The target was an ABC transporter substrate-binding protein from Enterococcus, or possibly one domain of it. Its site combined helices, strands and loops, with hydrophobic side chains lying among polar ones.

Target sequence: MLLEQSDKKLNRGVFLKRTWGKNLTILMLGIIITGCGEKSQETAKETKAYTFAVSTTVQSLDPKLAIDPTSQLVLNNVMEGLYKLNAKGEIVPGGANGLPEISKDGLKYVIRLRKDAMWSNGTPVVADDYVYSWKRTLSNQDSPNIGFFESIKNGKEIISGTMKPDKLGVYAKDKNTLVINLSTPIPYFTSMLINTAFFPQKQEVVEKEGDRYGTNSDSVIYNGPYIGVHGT

The binder was a 117-residue nanobody (VHH), which began as: QVQLQESGGGLVQPGGSLRLSCAASGSLSDFTWFGWYRQAPGKQRELVAAIIGKPSPNYADSVKGRFTISRDNAKNTVYLQMNSLKPEDTAVYYCTAYDALTNREYWGQGTQVTVSS

Predicted starting complex, target first:
């Protein structure tokens, strides 16, 4: 779900559509997942749209740039990182397939990805989408989000400009396995991964859109439960 | 600005109990991890307990079964209940918070716990 907005459009709300997938998601009014006639309606290729007001302008849907609460709220609905908070305040997997495997010294994280995660264009979300995203953020010294990566191996050196971003301690072991090496043990690192700064990005879309990426609903690709539609 | 203020430290005999409190002033998001660290003289600071929703709270092996971390969201306060205290628990105890929404880490000033007969 992407928004193109201006100050004049801020008070008109944000329009969300549920991303269409094979997921059985209960968004029908007054219907709980009970197994009655609503499952047959799920097979209808209808989308649900939600409108909500936001208090400020959405500044960016680019995970490299988004820091304001409004942009992060929208990103959390239209994209998905490795982990998220559920309604009870619990850390649960998003794009990951379970909790991280953590080495005894707390320095190595191995995260398996869900094999069924898809971008809105039907391509799979893979480990390289995370690797690309994080290294891309560090390639821009003006990014407000570079500080999130400081504790990842070589992160401080990259931020200081003494090392190239391709040396960041993250790699795809295979298309569904992400490996992260930390420079120091961080007991809250799994909690850090909830932030929108760690969301995956599809390299081909980022490069195709260039400076437009993240500026409107048509300039990003979605991997979350909703997609953006242009609001009036 | 967020500030963390510990209280509840003091002198206690071995086998006794203390309850530490950490009151947070200012705004912390729902994405906040809380931890208690301790540092004994001449030792490195160590994490003893941490909490953020589920999964269950994490504890250092040296305190499991004796210490309990808990959170009162209405009072914006985190607690460390310390039971069956040992002289080895003598340290300055620090409350810390990490807010994943803002990437900011906060530390209290510490409270002394002394376990001595």
């Amino acid at each position: 779900m992407l928004l193109e907005q201006s100050d004049k459009k801020l008070n008109r709300g944000v329009f969300l559509k549920r991303t269409w997938g094979k997921n059985l998601t209960i968004l029908m009014l007054g219907i709980i997942i009970t197994g009655c006639g609503e499952k047959s309606q799920e097979t209808a290729k209808e989308t649900k749209a939600y409108t909500f007001a936001v208090s400020t302008t959405v500044q960016s849907l680019d995970p490299k740039l988004a820091i304001d609460p409004t942009s992060q709220l929208v990103l959390n609905n239209v994209m998905e990182g490795l982990y998220k908070l559920n309604a009870k305040g619990e850390i649960v997997p998003g794009g990951a397939n379970g909790l991280p495997e953590i080495s005894k010294d707390g320095l190595k994280y191995v995260i398996r990805l869900r094999k069924d995660a898809m971008w809105s264009n039907g391509t799979p979300v893979v480990a390289d989408d995370y690797v690309y995203s994080w290294k891309r953020t560090l390639s821009n010294q003006d990014s407000p989000n570079i500080g999130f990566f400081e504790s990842i191996k070589n992160g401080k050196e990259i931020i200081s400009g003494t090392m190239k971003p391709d040396k960041l301690g993250v790699y795809a072991k295979d298309k569904n396995t992400l490996v992260i090496n930390l420079s120091t043990p961080i007991p809250y690192f799994t909690s850090m991964l909830i932030n929108t700064a760690f969301f995956p990005q599809k390299q081909e879309v980022v490069e195709k859109e260039g400076d437009r990426y993240g500026t409107n609903s048509d300039s990003v690709i979605y991997n979350g439960p909703y997609i953006g539609v242009h609001g009036t | 600005q967020v500030q963390l203020q510990e209280s509840g430290g003091g002198l206690v005999q071995p086998g006794g109990s203390l309850r530490l409190s950490c009151a947070a002033s200012g705004s912390l998001s729902d994405f906040t991890w809380f931890g208690w660290y301790r540092q004994a003289p001449g030792k490195q600071r160590e994490l003893v307990a941490a909490i953020i929703g589920k999964p269950s709270p994490n504890y250092a092996d040296s305190v499991k079964g004796r210490f309990t971390i808990s959170r009162d969201n209405a009072k914006n306060t985190v607690y460390l209940q310390m039971n069956s205290l040992k002289p080895e628990d003598t340290a300055v105890y620090y409350c810390t918070a990490y807010d994943a929404l803002t990437n900011r880490e906060y530390w209290g000033q510490g409270t002394q716990v002394t376990v001595s007969s």

Residues were numbered sequentially along each chain, not by an antibody scheme. All structures and outcomes came from computational prediction, and none from an assay. Each mutant was made from the best design so far, the incumbent, and compared with it.

The first mutant, p.Phe31Pro/p.Tyr98Arg, ranked far lower than the starting design. The binder's Phe31, in CDR1, had rested against target Leu85, and its Tyr98, in CDR3, against target Tyr188 and Met192. The mutant could not be placed on the target with confidence. Proline restricts the backbone and arginine brings a charge to largely hydrophobic neighbours, so either could have been responsible.

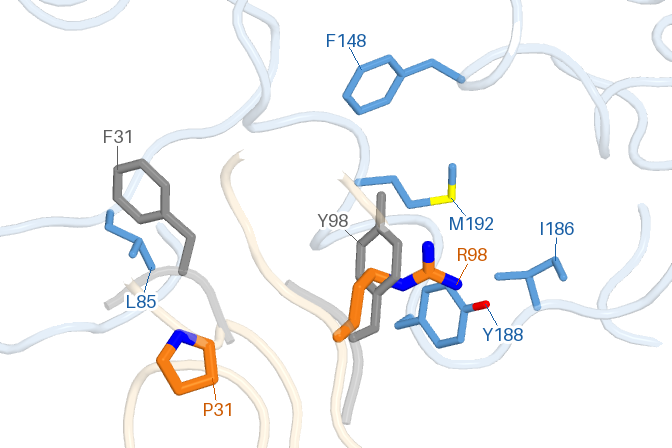
The p.Phe31Pro/p.Tyr98Arg mutant laid onto the incumbent's pose, with old side chains in gray, new ones in orange, and target Leu85, Phe148, Ile186, Tyr188 and Met192 in blue. Dashes in these pictures mark polar contacts in a single prediction; some don't hold up in repeat predictions, and the text doesn't count them.

The single substitution p.Asn103Gly scored below the incumbent. Asn103 of CDR3 had lain against target Phe148, and no reliable pose emerged without it. Glycine has no side chain to cover an aromatic ring and also loosens a loop, both plausible costs here.

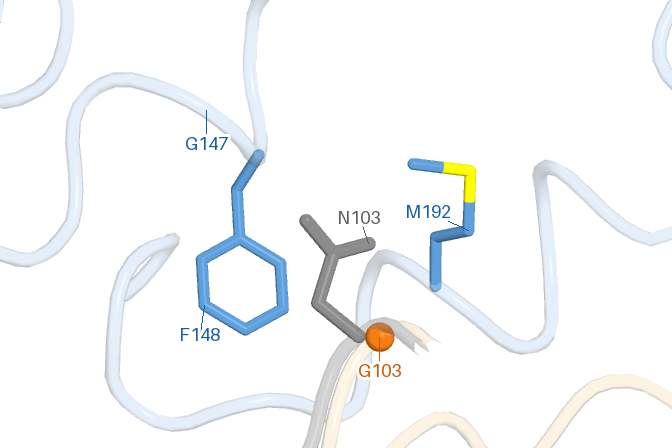
The p.Asn103Gly substitution beside target Gly147, Phe148 and Met192.

With p.Gly53Tyr/p.Tyr98Asn, the design ranked far lower. Gly53 of CDR2 had only grazed target Gly89 and Glu90, whereas the binder's Tyr98 had been seated on target Tyr188 and Met192. The new binding mode was uncertain. A small amide was probably a poor replacement for the ring, although added bulk in CDR2 may also have mattered.

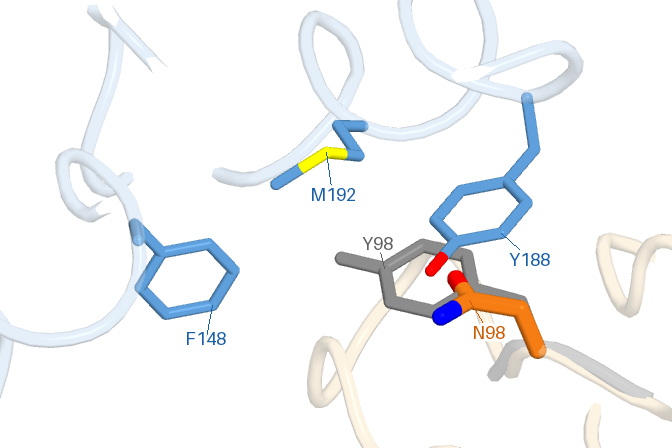
The p.Tyr98Asn substitution, laid onto the incumbent's pose, near target Phe148, Tyr188 and Met192.

On its own, p.Tyr98Met scored far below the incumbent. The ring's contacts with target Tyr188 and Met192 gave way to a complex that could not be modelled confidently. This mutant isolated position 98 and suggested that hydrophobicity was not enough there: flexible methionine lacks both the flat face and the hydroxyl of tyrosine.

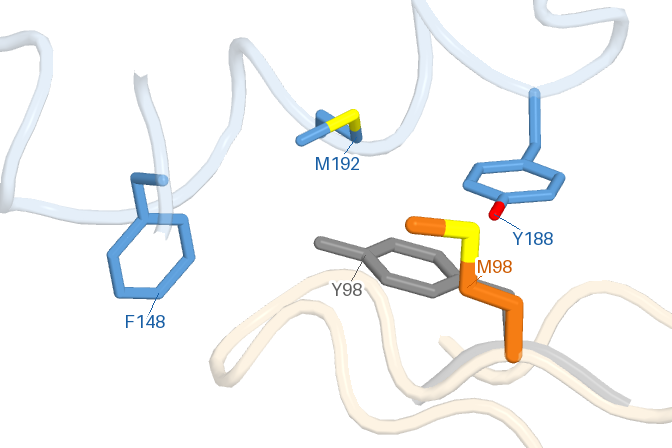
The p.Tyr98Met substitution, superimposed on the incumbent's pose, with target Phe148, Tyr188 and Met192.

The pair p.Lys54Ala/p.Ala100Asn ranked about level with the incumbent and was not kept. In CDR2, Lys54 had brushed target Glu90 and Ile91, while alanine made no lasting contact. In CDR3, Asn100 retained the hydrogen bond from its backbone to target Asn195, leaned on that residue, and added hydrogen bonds to the backbone of target Ser191 and Met192. The binder's Leu101, however, lost its own backbone bond to Asn195, so gains and losses may have cancelled.

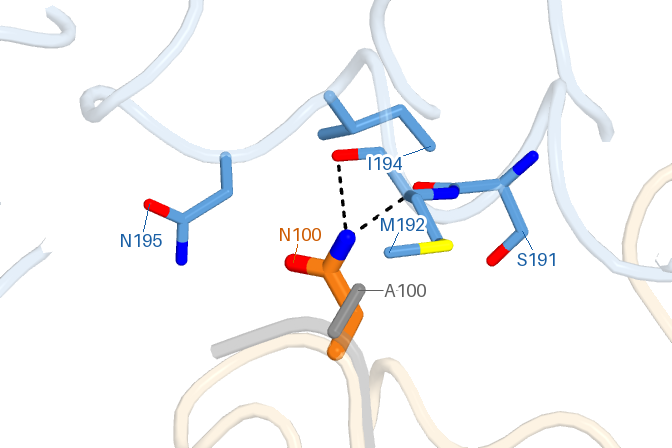
The p.Ala100Asn substitution among target Ser191, Met192, Ile194 and Asn195.

Next came p.Asp30Phe/p.Tyr98Trp, which ranked far lower. Asp30 of CDR1 had made only marginal contact with target Leu85, and the mutant had no dependable pose. Tryptophan kept position 98 aromatic, but its larger ring may not have fitted against target Tyr188 and Met192 as tyrosine had. The accompanying phenylalanine left that explanation unproven.

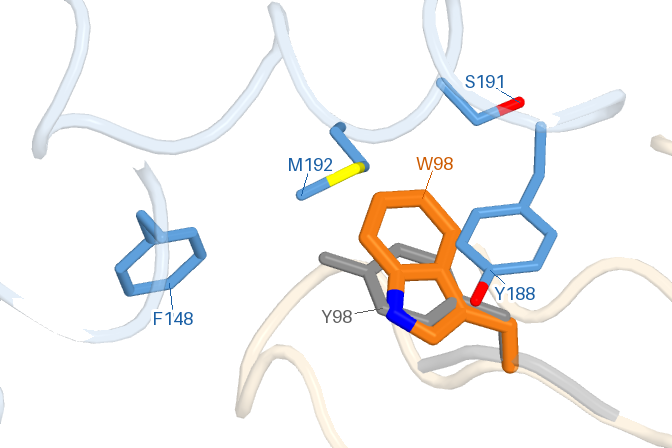
The p.Tyr98Trp substitution, laid onto the incumbent's pose, beside target Phe148, Tyr188, Ser191 and Met192.

The mutant p.Lys54Arg/p.Thr102Ala scored below the incumbent. Both original residues had been peripheral, Lys54 of CDR2 just reaching target Glu90 and Ile91, and Thr102 of CDR3 just reaching target Phe148. The mutant's placement was unreliable, and such faint contacts did not explain the decline.

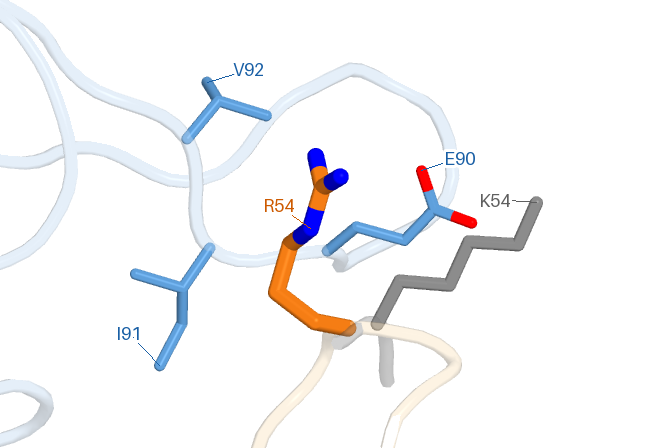
The p.Lys54Arg substitution near target Glu90, Ile91 and Val92.

The substitution p.Ile52Glu ranked far higher and gave a new incumbent. Ile52 of CDR2 had rested on target Ile91. Glutamate preserved that contact and added hydrogen bonds to both the backbone and the side chain of target Ser191. Its methylene groups presumably stood in for isoleucine while its carboxylate reached donors that a hydrocarbon could not use. The surroundings shifted too: in CDR1, Thr32 took over from Phe31 against target Leu85 and hydrogen-bonded to Ser191, which the binder's Tyr98 now also touched.

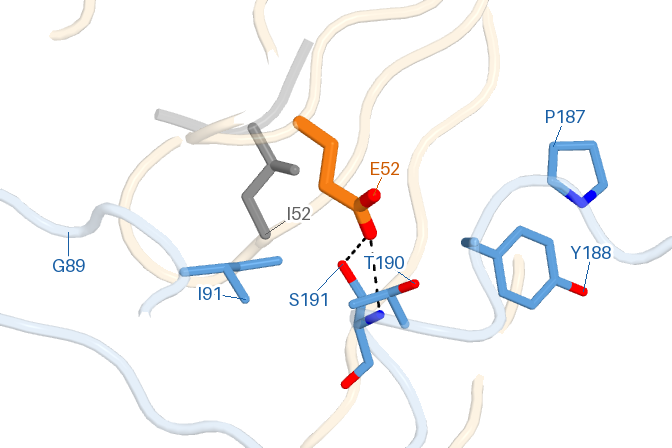
The p.Ile52Glu substitution with target Gly89, Ile91, Pro187, Tyr188, Thr190 and Ser191.

Against this new incumbent, p.Glu52Ser/p.Tyr98Ala ranked far lower. No trustworthy complex was obtained. Serine was probably too short to span target Ile91 and Ser191 as Glu52 had, and alanine removed the ring that had covered target Tyr188, Ser191 and Met192. The two effects could not be separated.

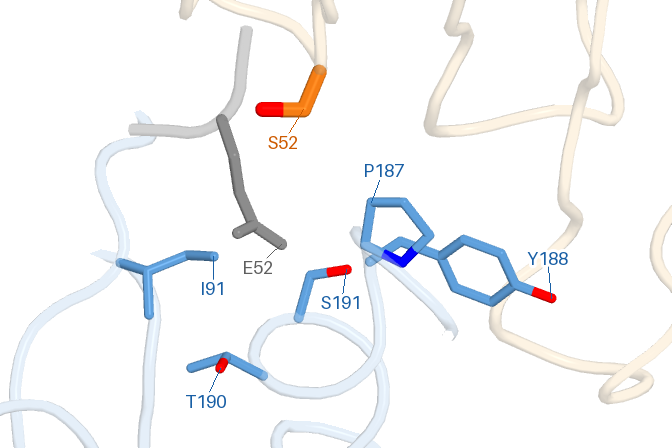
The p.Glu52Ser substitution near target Ile91, Pro187, Tyr188, Thr190 and Ser191.

The ranking was essentially unchanged by p.Thr32Val/p.Pro55Ser, and the incumbent stayed. Thr32 had contacted target Leu85 and hydrogen-bonded to target Ser191 through both backbone and side chain. Valine, similar in shape but without a hydroxyl, held no steady contact. In CDR2, Ser55 lightly touched target Glu90, where proline had had no consistent partner. Either the threonine's contacts were dispensable or the serine made up for them.

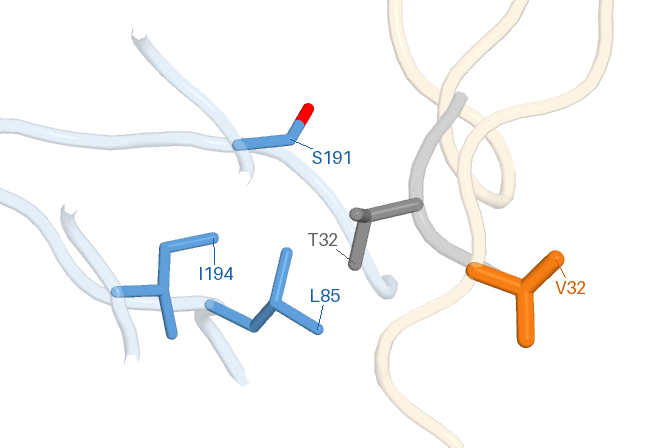
The p.Thr32Val substitution beside target Leu85, Ser191 and Ile194.

Combining p.Glu52Arg/p.Leu101Ile gave a design that scored far below the incumbent. Its pose was unresolved. Arginine replaced the acceptor facing target Ser191 with a longer, positively charged donor, a likely mismatch. In CDR3, Leu101 had lain against target Gln72 and bonded through its backbone to target Asn195, an arrangement that β-branched isoleucine might also have disturbed.

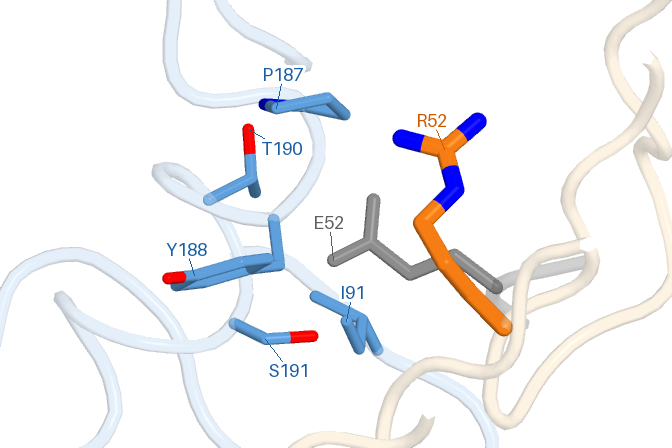
The p.Glu52Arg substitution, overlaid on the incumbent's pose, with target Ile91, Pro187, Tyr188, Thr190 and Ser191.

The mutant p.Glu52Asp/p.Ala100Leu ranked far lower. It too lacked a credible pose. Aspartate keeps the charge of glutamate but is a methylene shorter, so it may have failed to reach target Ser191. Ala100 had bonded to target Asn195 through its backbone, and leucine might have fitted poorly there, although the earlier mutant containing Asn100 suggested room for a larger polar residue.

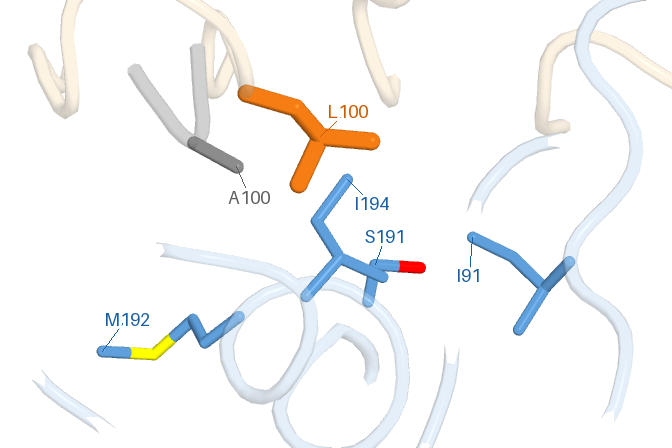
The p.Ala100Leu substitution among target Ile91, Ser191, Met192 and Ile194.

With p.Pro57Thr, the design scored on a par with the incumbent, which was retained. Neither proline nor threonine at this CDR2 position engaged the target consistently, in keeping with a residue outside the interface.

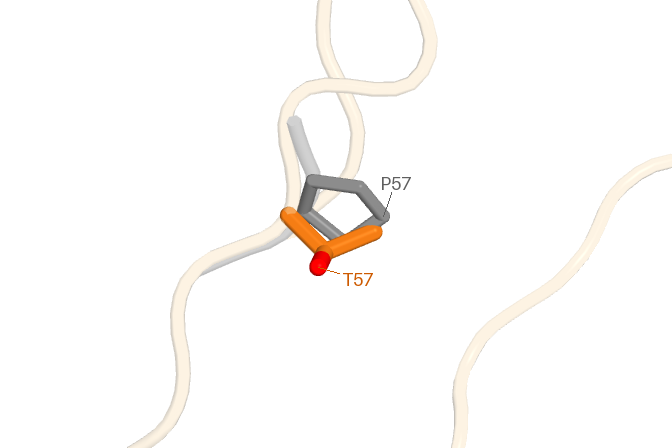
The p.Pro57Thr substitution, with no target residue near enough to be drawn.

The pair p.Lys54Glu/p.Leu101Asn scored above the incumbent and replaced it. Lys54 had skimmed target Glu90, Ile91 and Leu99, whereas Glu54 settled against Glu90 despite their like charges. Asn101 kept the backbone hydrogen bond to target Asn195 but gave up leucine's contact with target Gln72. These contacts did not readily explain the gain, and neither substitution could be credited alone.

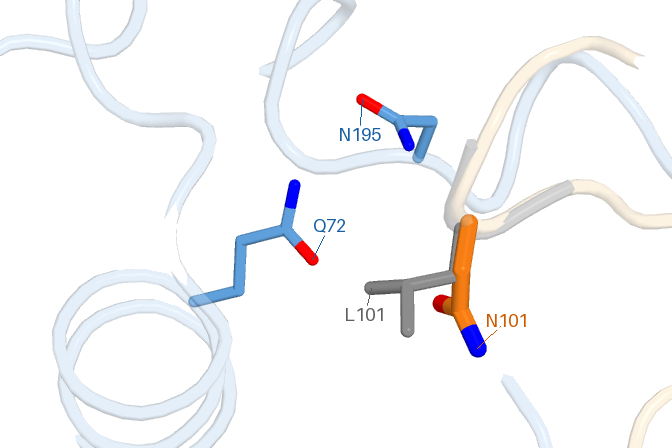
The p.Leu101Asn substitution beside target Gln72 and Asn195.

Made from that design, p.Glu54Ala/p.Pro55Ser ranked higher and was carried forward. Alanine removed the carboxylate next to target Glu90, lay against target Gly89 and formed a backbone-to-backbone hydrogen bond with it. Ser55 grazed Glu90, where proline had made no stable contact, and the binder's Tyr98 lost its contact with target Ser191. Relief of repulsion and closer backbone pairing were plausible causes. Each new residue had appeared earlier in a different mutant that brought no gain, so the benefit may have depended on their combination or on the surrounding sequence.

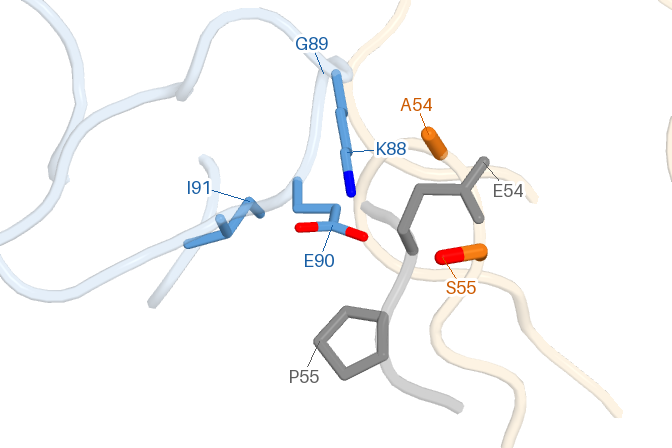
The p.Glu54Ala/p.Pro55Ser substitutions alongside target Lys88, Gly89, Glu90 and Ile91.

The substitution p.Gly53Asp scored far below the incumbent. Gly53 had made light contact with target Gly89 and Ile91. Aspartate instead pressed on target Glu90, and the binder's Ala54 lost both its contact and its backbone bond with Gly89. Elsewhere, the binder gained hydrogen bonds from Trp33 to the backbone of target Pro187 and between Glu52 and the side chain of target Ser191, and Tyr98 touched Ser191 again, but these did not compensate. An acidic side chain at this point probably displaced CDR2 from the target strand.

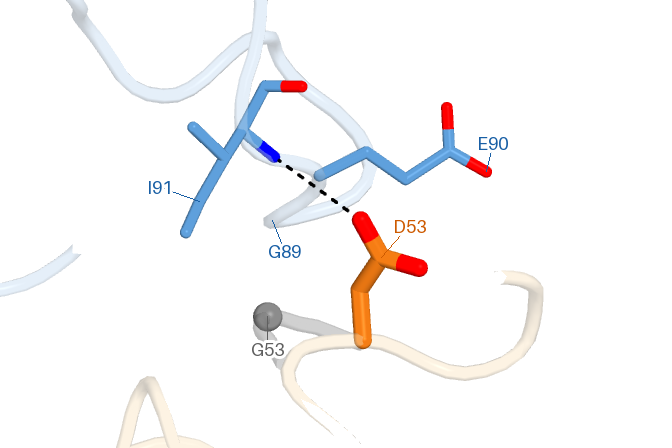
The p.Gly53Asp substitution next to target Gly89, Glu90 and Ile91.

The best design overall carried p.Ile52Glu/p.Lys54Ala/p.Pro55Ser/p.Leu101Asn. It ranked far higher than the starting nanobody, and its interface was predicted with confidence.

Final sequence: QVQLQESGGGLVQPGGSLRLSCAASGSLSDFTWFGWYRQAPGKQRELVAAIEGASSPNYADSVKGRFTISRDNAKNTVYLQMNSLKPEDTAVYYCTAYDANTNREYWGQGTQVTVSS

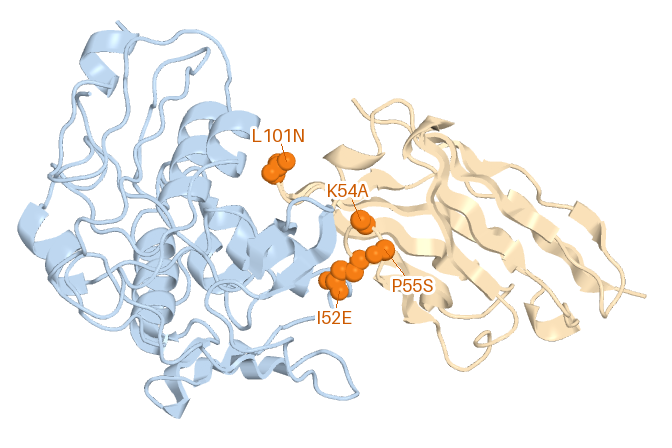
The whole final complex, with the target in pale blue, the binder in pale orange, and side chains that differ from the start as orange spheres.

Taken together, the predictions favored a binder that covered the target's hydrophobic residues and hydrogen-bonded to the groups around them. Tyrosine was preferred at binder position 98, against target Tyr188 and Met192: every mutant that replaced it ranked far lower, although only methionine was tested alone. The binder's Trp33, framework Leu47 and Glu105, never varied, completed the cover over target Pro187 and Tyr188. Glutamate at position 52 gave the clearest gain in predicted binding, apparently by combining the length to lie on target Ile91 with an acceptor for the backbone of target Ser191.

Around that core, the predictions favored the small CDR2 residues Gly53, Ala54 and Ser55 beside target Gly89 and Glu90, and Asn103 against target Phe148, where it finally also bonded to the backbone of target Gly147. Ala100 held target Asn195 through its backbone, while positions 32 and 57 appeared more tolerant. The substitutions to avoid were replacements of Tyr98, glycine at 103 and aspartate at 53, and, on the weaker evidence of double mutants, a shorter or positively charged side chain in place of Glu52.